Review of a minibinder against a SCO1/SenC/PrrC family copper insertion factor

The target is a cytochrome oxidase copper insertion factor of the SCO1/SenC/PrrC family, from Methylobacteriaceae.

Target sequence, possibly one domain of the protein: MNPICRGIVAALLLSGVGTVDAQETRTATTQRAVRLFDRSLVDTNGVPRLFVSEILARGPVLVSFTFTGCTAFCPAADIVMDDVAERLKRRNPGGVRLITLTLDPLTDTPEQLRRERAAFLHPDRTFLTGQPDDVWAVLDGLGVEGGTRQDHDLAFLLIGRGGAGIRTLSGLAGAEELATLAGDLR

The site combines a helical surface with neighboring loops. It is largely nonpolar, with acidic residues along one edge.

Starting binder, 93 residues: DLEEIIKNAFKNAKNFQKFMEKQFKKSDNPKKSEKALKKFREKLKKISKFAKKAIDKSDDDDDDDEKIVKEIKKELKKMMAEFLDGYFEAQKQ

Modelled complex:
């Protein structure tokens, strides 16, 4: 094989540097804030769900957060999410999924979440946990701090189908405002 | 333990009150904010009296304890939902 052919093979191997594609993406202004890791999460019935290829791929989502022992923002968020679920059920049935993800997968088994959130288990809401490193990866990609701090910021994430157009609403928001914003997701 | 579970439920309600007080400081309508806070405090007092009576009358029956906890949590959720409704109504007016 002459030196030119070896150079071509080496260039093909460098072009096969699809390992550059295996490096962290260069998309988004804040990579951790908009990175979507397709990890397996688990609902309160123990059913696994892939975050990107199953949950986000089916359509837009509205995301809130919880953890066992949360006493400040979680009740407010859960009350608002239940009201949003009722509003969207009437005006946009099946159009937006409502997801609540744990901030503490070490404590929040599916059974623990079901018990702690029993008053808020609306049929159109899905509560998610999973293996800690899977949940941590999803939270990190969303730019959300995990853990059990009672003063954790209240936030809602509005995520378009397949992860398109991620918006964060910080602070307490009304159910009509959230339902309108979620209903406008594509 | 019945007493600990109920104590934690009231701690949750007090933390929710503090969270909502911070939201009301951002509100343009302080008169309606004070009315809503007053109603919340009054309802919290009523539920606290009910909880104390329930604890004082509780026997060793675990079924009674579960029913008491469920009722207190239900009333606290209802109270917080009504409080949020009042908050957002005040913002519309």
């Amino acid at each position: 094989m002459n030196p030119i052919c070896r150079g071509i093979v080496a260039a093909l191997l460098l072009s096969g540097v699809g390992t550059v594609d295996a490096q962290e993406t260069r998309t988004a202004t804040t990579q951790r804030a908009v990175r979507l890791f397709d990890r397996s999460l688990v609902d309160t019935n123990g059913v696994p769900r892939l975050f990107v290829s199953e949950i986000l791929a089916r359509g837009p989502v509205l995301v809130s957060f919880t953890f066992t022992g949360c006493t400040a923002f979680c009740p407010a968020a859960d009350i608002v999410m239940d009201d949003v679920a009722e509003r969207l059920k009437r005006r946009n049935p099946g159009g937006v999924r409502l997801i609540t993800l744990t901030l503490d997968p070490l404590t929040d088994t599916p059974e623990q979440l079901r018990r702690e959130r029993a008053a808020f288990l609306h049929p159109d809401r899905t509560f998610l946990t999973g293996q800690p490193d899977d949940v941590w990866a999803v939270l990190d990609g969303l730019g959300v701090e995990g853990g059990t701090r009672q003063d954790h910021d209240l936030a809602f994430l509005l995520i378009g189908r397949g992860g398109a157009g991620i918006r964060t609403l910080s602070g307490l928001a009304g159910a009509e405002e959230l339902a309108t914003l979620a209903g406008d997701l594509r | 333990d019945l007493e600990e579970i109920i104590k934690n439920a009231f701690k949750n309600a007090k933390n929710f009150q503090k969270f909502m007080e911070k939201q009301f400081k951002k509100s343009d309508n302080p008169k309606k904010s004070e009315k809503a806070l007053k109603k919340f405090r009054e309802k919290l007092k009523k539920i606290s009296k009910f909880a104390k009576k329930a604890i004082d009358k509780s026997d060793d029956d675990d079924d009674d304890d579960e029913k008491i906890v469920k009722e207190i949590k239900k009333e606290l959720k209802k109270m917080m939902a009504e409080f949020l409704d009042g908050y957002f109504e005040a913002q519309k007016q």

From helix 1 of the binder, Asn15, Phe16 and Phe19 cover target Thr71, Ala76 and Leu172. From helix 3, Met80 and Leu84 meet target Ile79, while Tyr87 and Phe88 lie against the target's Leu172 to Gly174 loop. Binder Lys77 and Asp85 face target Asp82 and Asp83, respectively. Nothing here has been assayed; all structures and effects on binding are a model's predictions. Each mutant is made from and compared with the reference, the best design so far.

Mutant 1 changes binder phenylalanine 88 to threonine, removing a ring that rests on target Leu172, Ala173 and Gly174. What happens to predicted binding is that it stays about level, so the reference stands. The binder shifts, and Thr88 reaches only target Gly174. The lost contacts seem to cost little in this background.

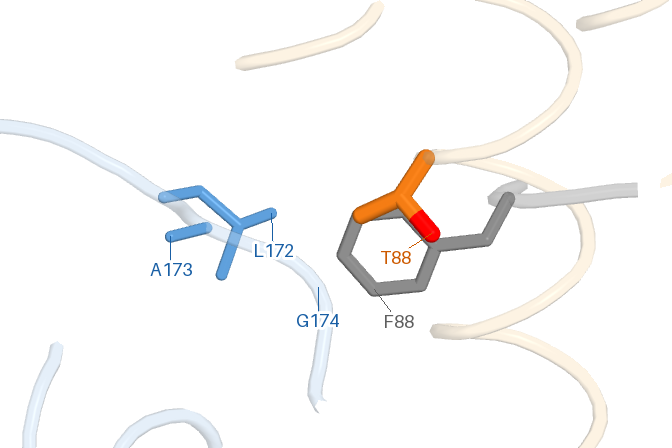
Binder phenylalanine 88 to threonine beside target Leu172, Ala173 and Gly174, with the old side chain gray, the new one orange and target residues blue. Dashes in these pictures mark polar contacts in a single prediction; the description keeps to bonds found in a majority of the models.

Mutant 2 changes binder lysine 77 to alanine, where the lysine forms a salt bridge with target Asp82. As modelled, the mutation appears neutral, and it is not kept. The pose moves and Ala77 has no steady partner. The bridge may be worth little, as is common when water competes for the charges.

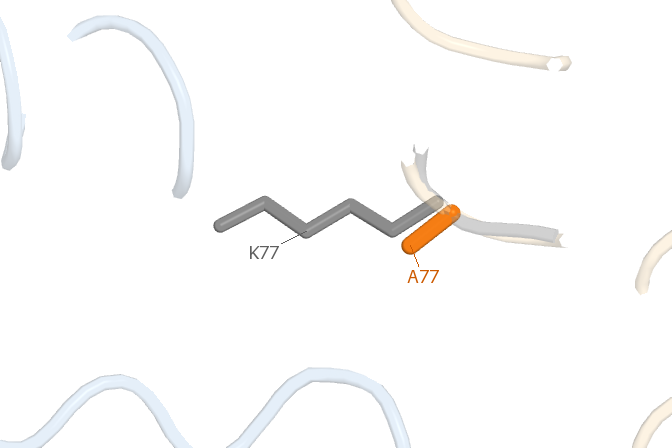
Binder lysine 77 to alanine, with the old binder laid onto the new pose and no target residue near enough to draw.

Mutant 3 changes binder asparagine 15 to phenylalanine and glutamine 23 to tyrosine. The asparagine touches target Thr71, while the glutamine has no lasting contact. The pair is predicted to leave the binder holding about as tightly, and neither is retained. In a shifted pose, Phe15 meets target Thr71 and Tyr23 meets target Leu172, so an added contact need not mean a gain.

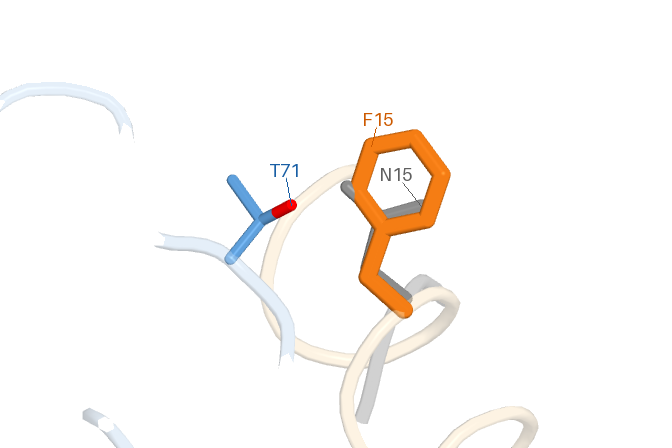
Binder asparagine 15 to phenylalanine beside target Thr71, with the old binder laid onto the new pose.

Mutant 4 changes binder lysine 77 to aspartate and tyrosine 87 to phenylalanine. The old residues contact target Asp82 and Leu172, respectively. The computed binding call is a loss, and both are dropped. No reliable pose emerges. Since alanine is tolerated at 77, repulsion from target Asp82 is a plausible cause, but the missing tyrosine hydroxyl could also matter.

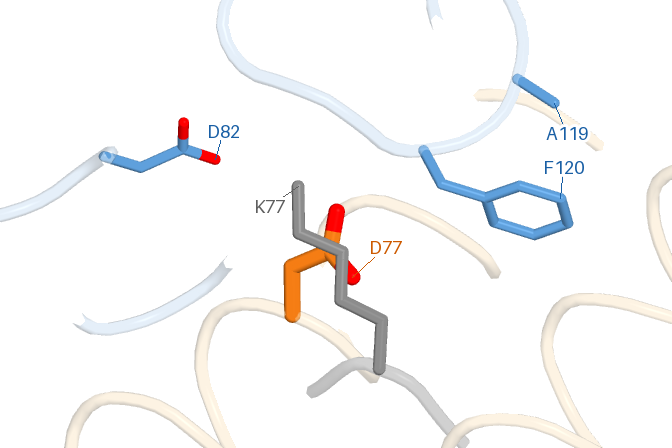
Binder lysine 77 to aspartate, with target Asp82, Ala119 and Phe120.

Mutant 5 changes binder asparagine 15 to tyrosine, at the contact with target Thr71. Per the model, this probably boosts affinity, and the mutant becomes the reference. Tyr15 keeps that contact, while the binder resettles and its Lys73 reaches target Ala119. Broader packing or the new seating may explain the gain.

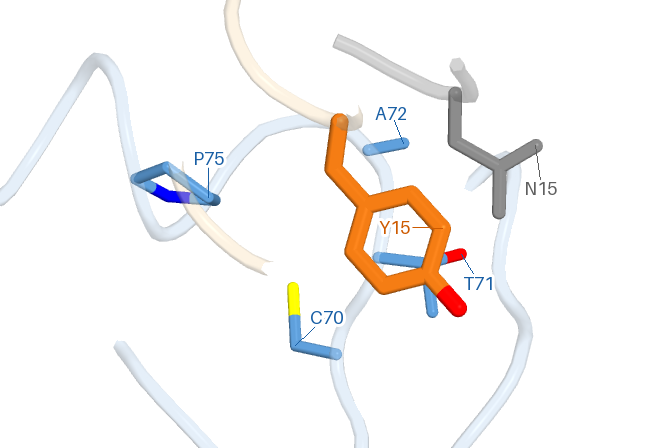
Binder asparagine 15 to tyrosine, with target Cys70, Thr71, Ala72 and Pro75.

Mutant 6 changes binder phenylalanine 16 to glutamate, replacing a ring that sits on target Ala76. Predicted binding goes down sharply, and the reference stays. The model cannot place the binder with confidence. A carboxylate is probably costly to bury against this nonpolar surface.

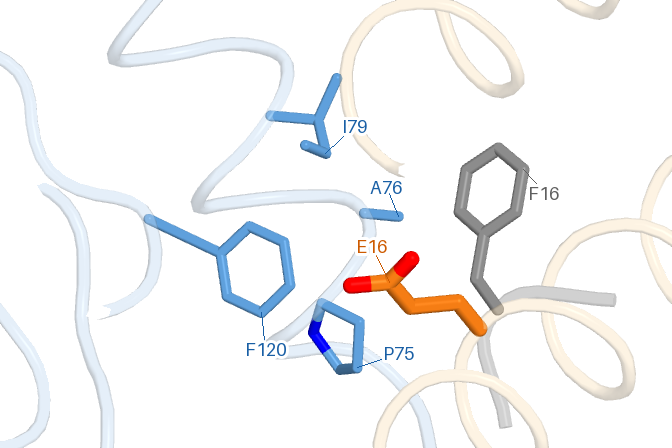
Binder phenylalanine 16 to glutamate, laid onto the earlier pose, with target Pro75, Ala76, Ile79 and Phe120.

Mutant 7 changes binder phenylalanine 19 to isoleucine. In the reference, the ring nestles among target Ala72, Phe73, Ala76 and Leu172. In the prediction, the mutation appears to compromise binding severely, so it is discarded. The pose becomes uncertain. A shorter, branched side chain likely cannot span the same surface.

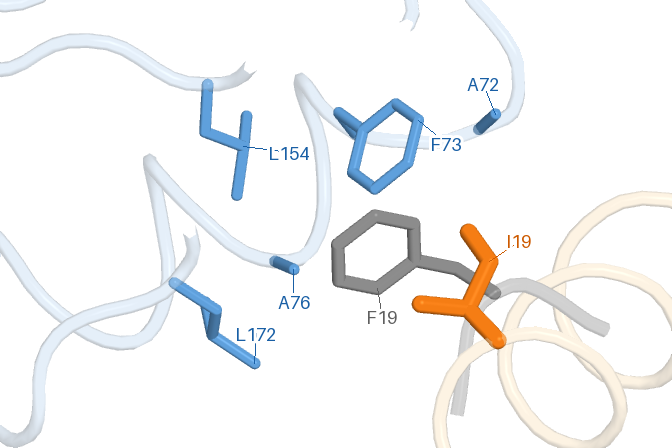
Binder phenylalanine 19 to isoleucine, with target Ala72, Phe73, Ala76, Leu154 and Leu172.

Mutant 8 changes binder phenylalanine 19 to methionine, within the same nonpolar cluster. This is expected to leave the binder holding less tightly, and Phe19 stays. Again there is no dependable pose. Methionine's flexible length may explain why it suffers less than isoleucine, although it lacks a flat aromatic face.

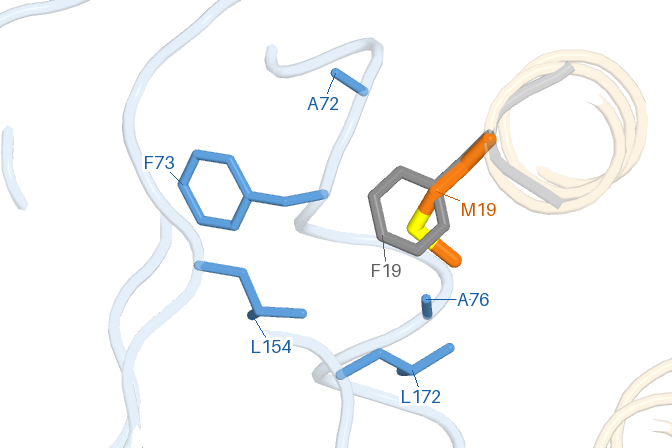
Binder phenylalanine 19 to methionine, laid onto the earlier pose, with target Ala72, Phe73, Ala76, Leu154 and Leu172.

Mutant 9 changes binder phenylalanine 88 to tyrosine, adding a hydroxyl to the ring on target Leu172, Ala173 and Gly174. The predicted call is a loss of binding, and the reference holds. The binder's placement is unresolved. Small, polar threonine is tolerated in the starting design, so the trouble may be a hydroxyl held so far out.

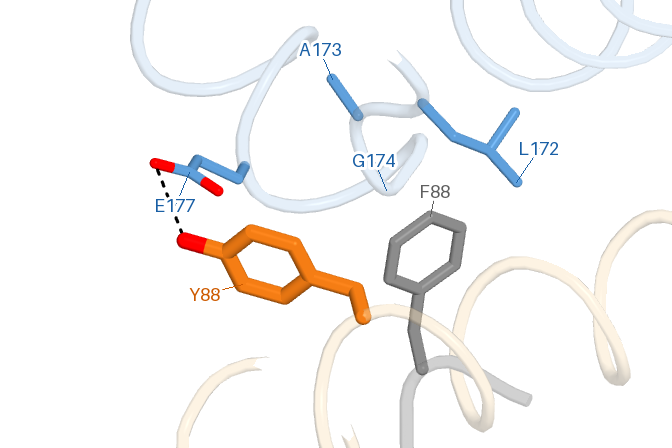
Binder phenylalanine 88 to tyrosine, with target Leu172, Ala173, Gly174 and Glu177.

Mutant 10 changes binder methionine 80 to isoleucine, where the methionine lies against target Ile79. Per the model, this probably lowers affinity greatly, so Met80 remains. No trustworthy complex results. Both residues are hydrophobic, which suggests that reach and shape matter here.

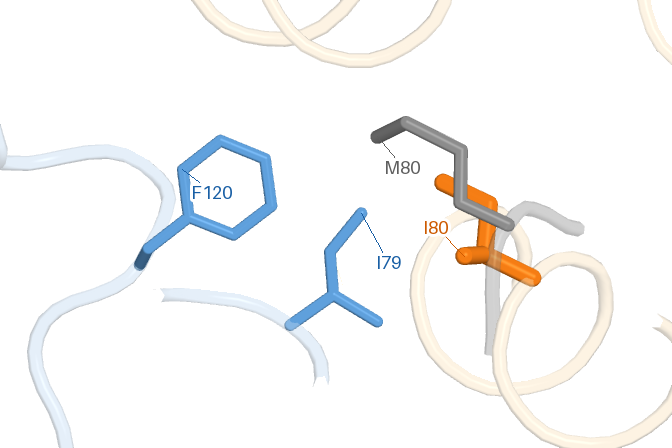
Binder methionine 80 to isoleucine, with target Ile79 and Phe120.

Mutant 11 changes binder tyrosine 15 to glutamate, opposite target Thr71. What happens to computed binding is that it roughly stays put, and Tyr15 is retained. Glu15 still touches target Thr71, but binder Lys73 leaves target Ala119. Apparently neither the ring nor that lysine contact is essential, so the contacts do not fully explain mutant 5.

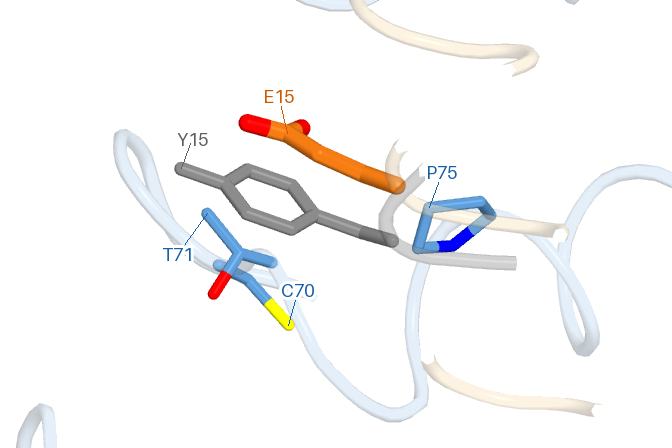
Binder tyrosine 15 to glutamate, with target Cys70, Thr71 and Pro75.

Mutant 12 changes binder methionine 20 to isoleucine, at a helix 1 contact with target Leu172. As modelled, this appears to compromise binding, and it is not adopted. The pose shifts, Ile20 makes no stable contact, and binder Leu84 also loses target Leu172. The shorter side chain probably loosens packing around that leucine.

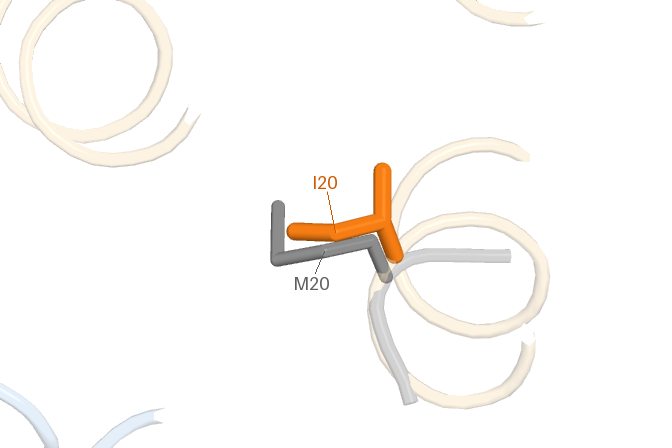
Binder methionine 20 to isoleucine, with the old binder laid onto the new pose and no target residue near enough to draw.

Mutant 13 changes binder phenylalanine 19 to leucine, amid target Ala72, Phe73, Ala76 and Leu172. The binder is predicted to hold far less tightly, and the reference is unchanged. No convincing pose is found. With isoleucine and methionine also falling short, hydrophobicity alone seems unable to replace the ring.

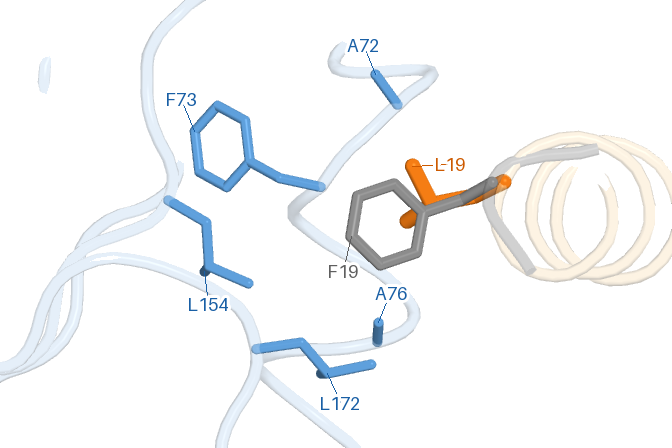
Binder phenylalanine 19 to leucine, laid onto the earlier pose, with target Ala72, Phe73, Ala76, Leu154 and Leu172.

Mutant 14 changes binder phenylalanine 88 to methionine, against target Leu172, Ala173 and Gly174. The computed binding call is a large gain, making this the reference. Met88 keeps the same partners, while binder Ala9, Asn12 and Phe16 pick up target Phe120, Pro75 and Ile79, respectively. A flexible side chain on the loop may let helix 1 settle closer.

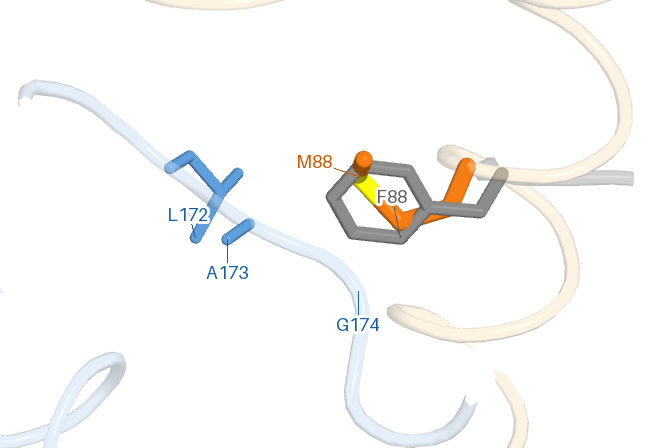
Binder phenylalanine 88 to methionine, with target Leu172, Ala173 and Gly174.

Mutant 15 changes binder phenylalanine 16 to valine, where the ring now covers target Pro75, Ala76 and Ile79. Per the model, affinity probably falls steeply, so Phe16 is kept. The binding geometry is uncertain. Taken with the glutamate result, this suggests a need for both bulk and nonpolar character.

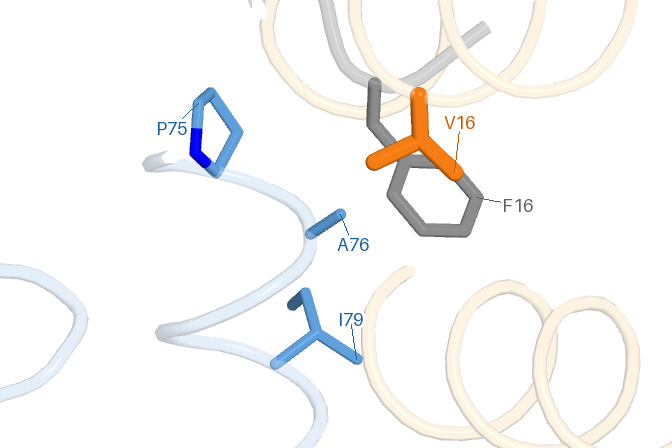
Binder phenylalanine 16 to valine, with target Pro75, Ala76 and Ile79.

Mutant 16 changes binder lysine 73 to glycine and methionine 88 to phenylalanine, both in helix 3. The lysine hydrogen bonds to the backbone of target Ala118 and Ala119 and leans on Ala119 and Phe120; the methionine covers target Leu172 to Gly174. Predicted binding goes up, and this becomes the reference. Phe88 holds the same loop, while Gly73 only grazes target Ala119 and Phe120. The binder shifts, bringing its Ile5 onto target Ala118 and Ala119 and its Val69 onto Ala119. Binder Phe16 loses target Ile79, and binder Leu84 loses target Val80. Only Gly73 separates this design from mutant 5, so removing the lysine likely helps, perhaps by allowing a closer approach.

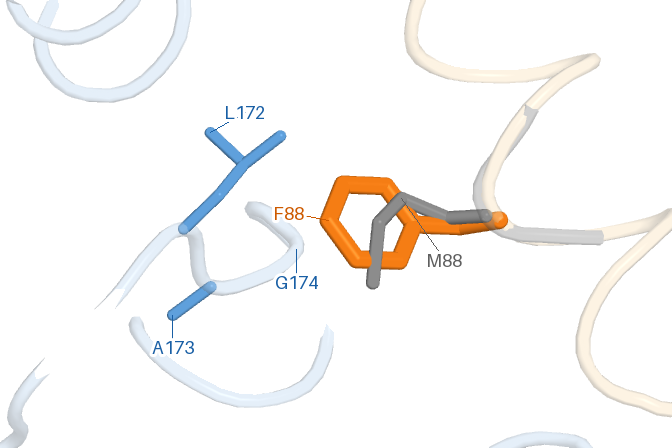
Binder methionine 88 to phenylalanine beside target Leu172, Ala173 and Gly174, with the old binder laid onto the new pose.

Mutant 17 changes binder asparagine 8 to arginine, at a helix 1 position without a steady target partner. In the prediction it appears neutral, and it is not carried forward. Arg8 lies against target Arg115 and Glu116, forming a salt bridge with the latter. Repulsion from the target arginine may cancel the benefit.

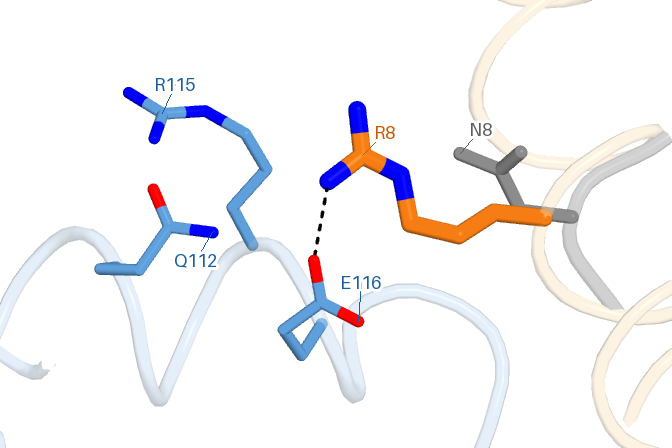
Binder asparagine 8 to arginine, with target Gln112, Arg115 and Glu116.

Mutant 18 changes binder serine 27 to asparagine, at a loop position with no persistent target contact. The binder is expected to hold about as tightly, and the reference stands. Asn27 also finds no partner, which probably explains the indifference.

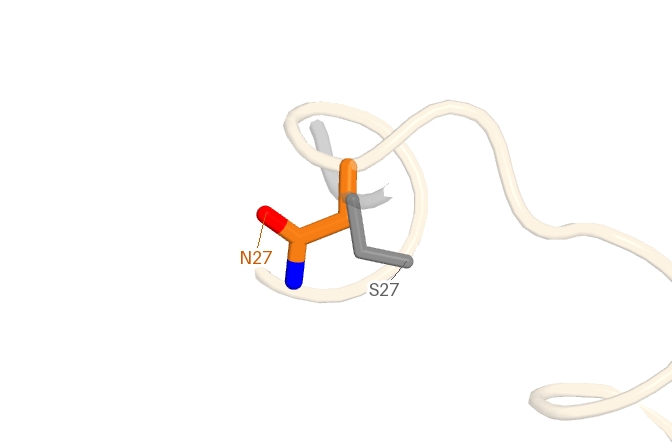
Binder serine 27 to asparagine, with no target residue near enough to draw.

The best design overall is mutant 16, predicted to bind far better than the start, with a confidently modelled interface. Its net mutations are asparagine 15 to tyrosine and lysine 73 to glycine.

Final binder: DLEEIIKNAFKNAKYFQKFMEKQFKKSDNPKKSEKALKKFREKLKKISKFAKKAIDKSDDDDDDDEKIVKEIGKELKKMMAEFLDGYFEAQKQ

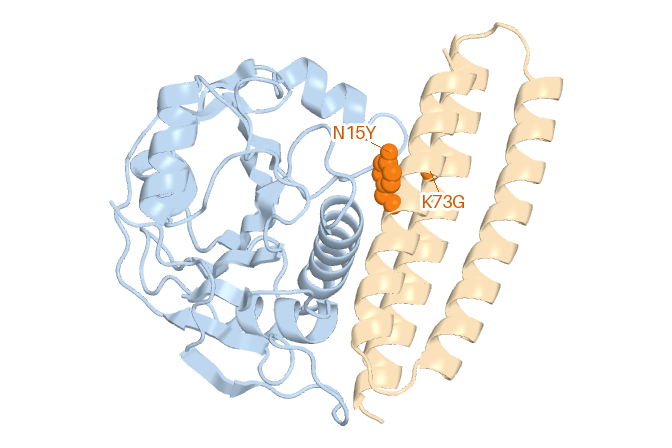
The final complex, with the target pale blue, the binder pale orange and side chains that differ from the start as orange spheres.

The predictions favor a nonpolar binder face of closely matched shape. Binder Phe16 belongs over target Pro75 and Ala76, and binder Phe19 among target Ala72, Phe73, Ala76 and Leu172. Methionine is preferred to isoleucine at binder positions 20 and 80, reaching target Leu172 and Ile79, respectively. Glycine at binder position 73 is favored, seemingly letting both helices approach the target's Ala118 to Phe120 loop. At binder position 88, methionine beats phenylalanine when Lys73 is present but is untested with Gly73. Binder position 15 accepts tyrosine or glutamate, and salt bridges from positions 8 and 77 show no clear benefit. The predictions argue against aliphatic replacements for binder Phe16 or Phe19, glutamate at 16, tyrosine at 88 and, less certainly, an acid facing target Asp82.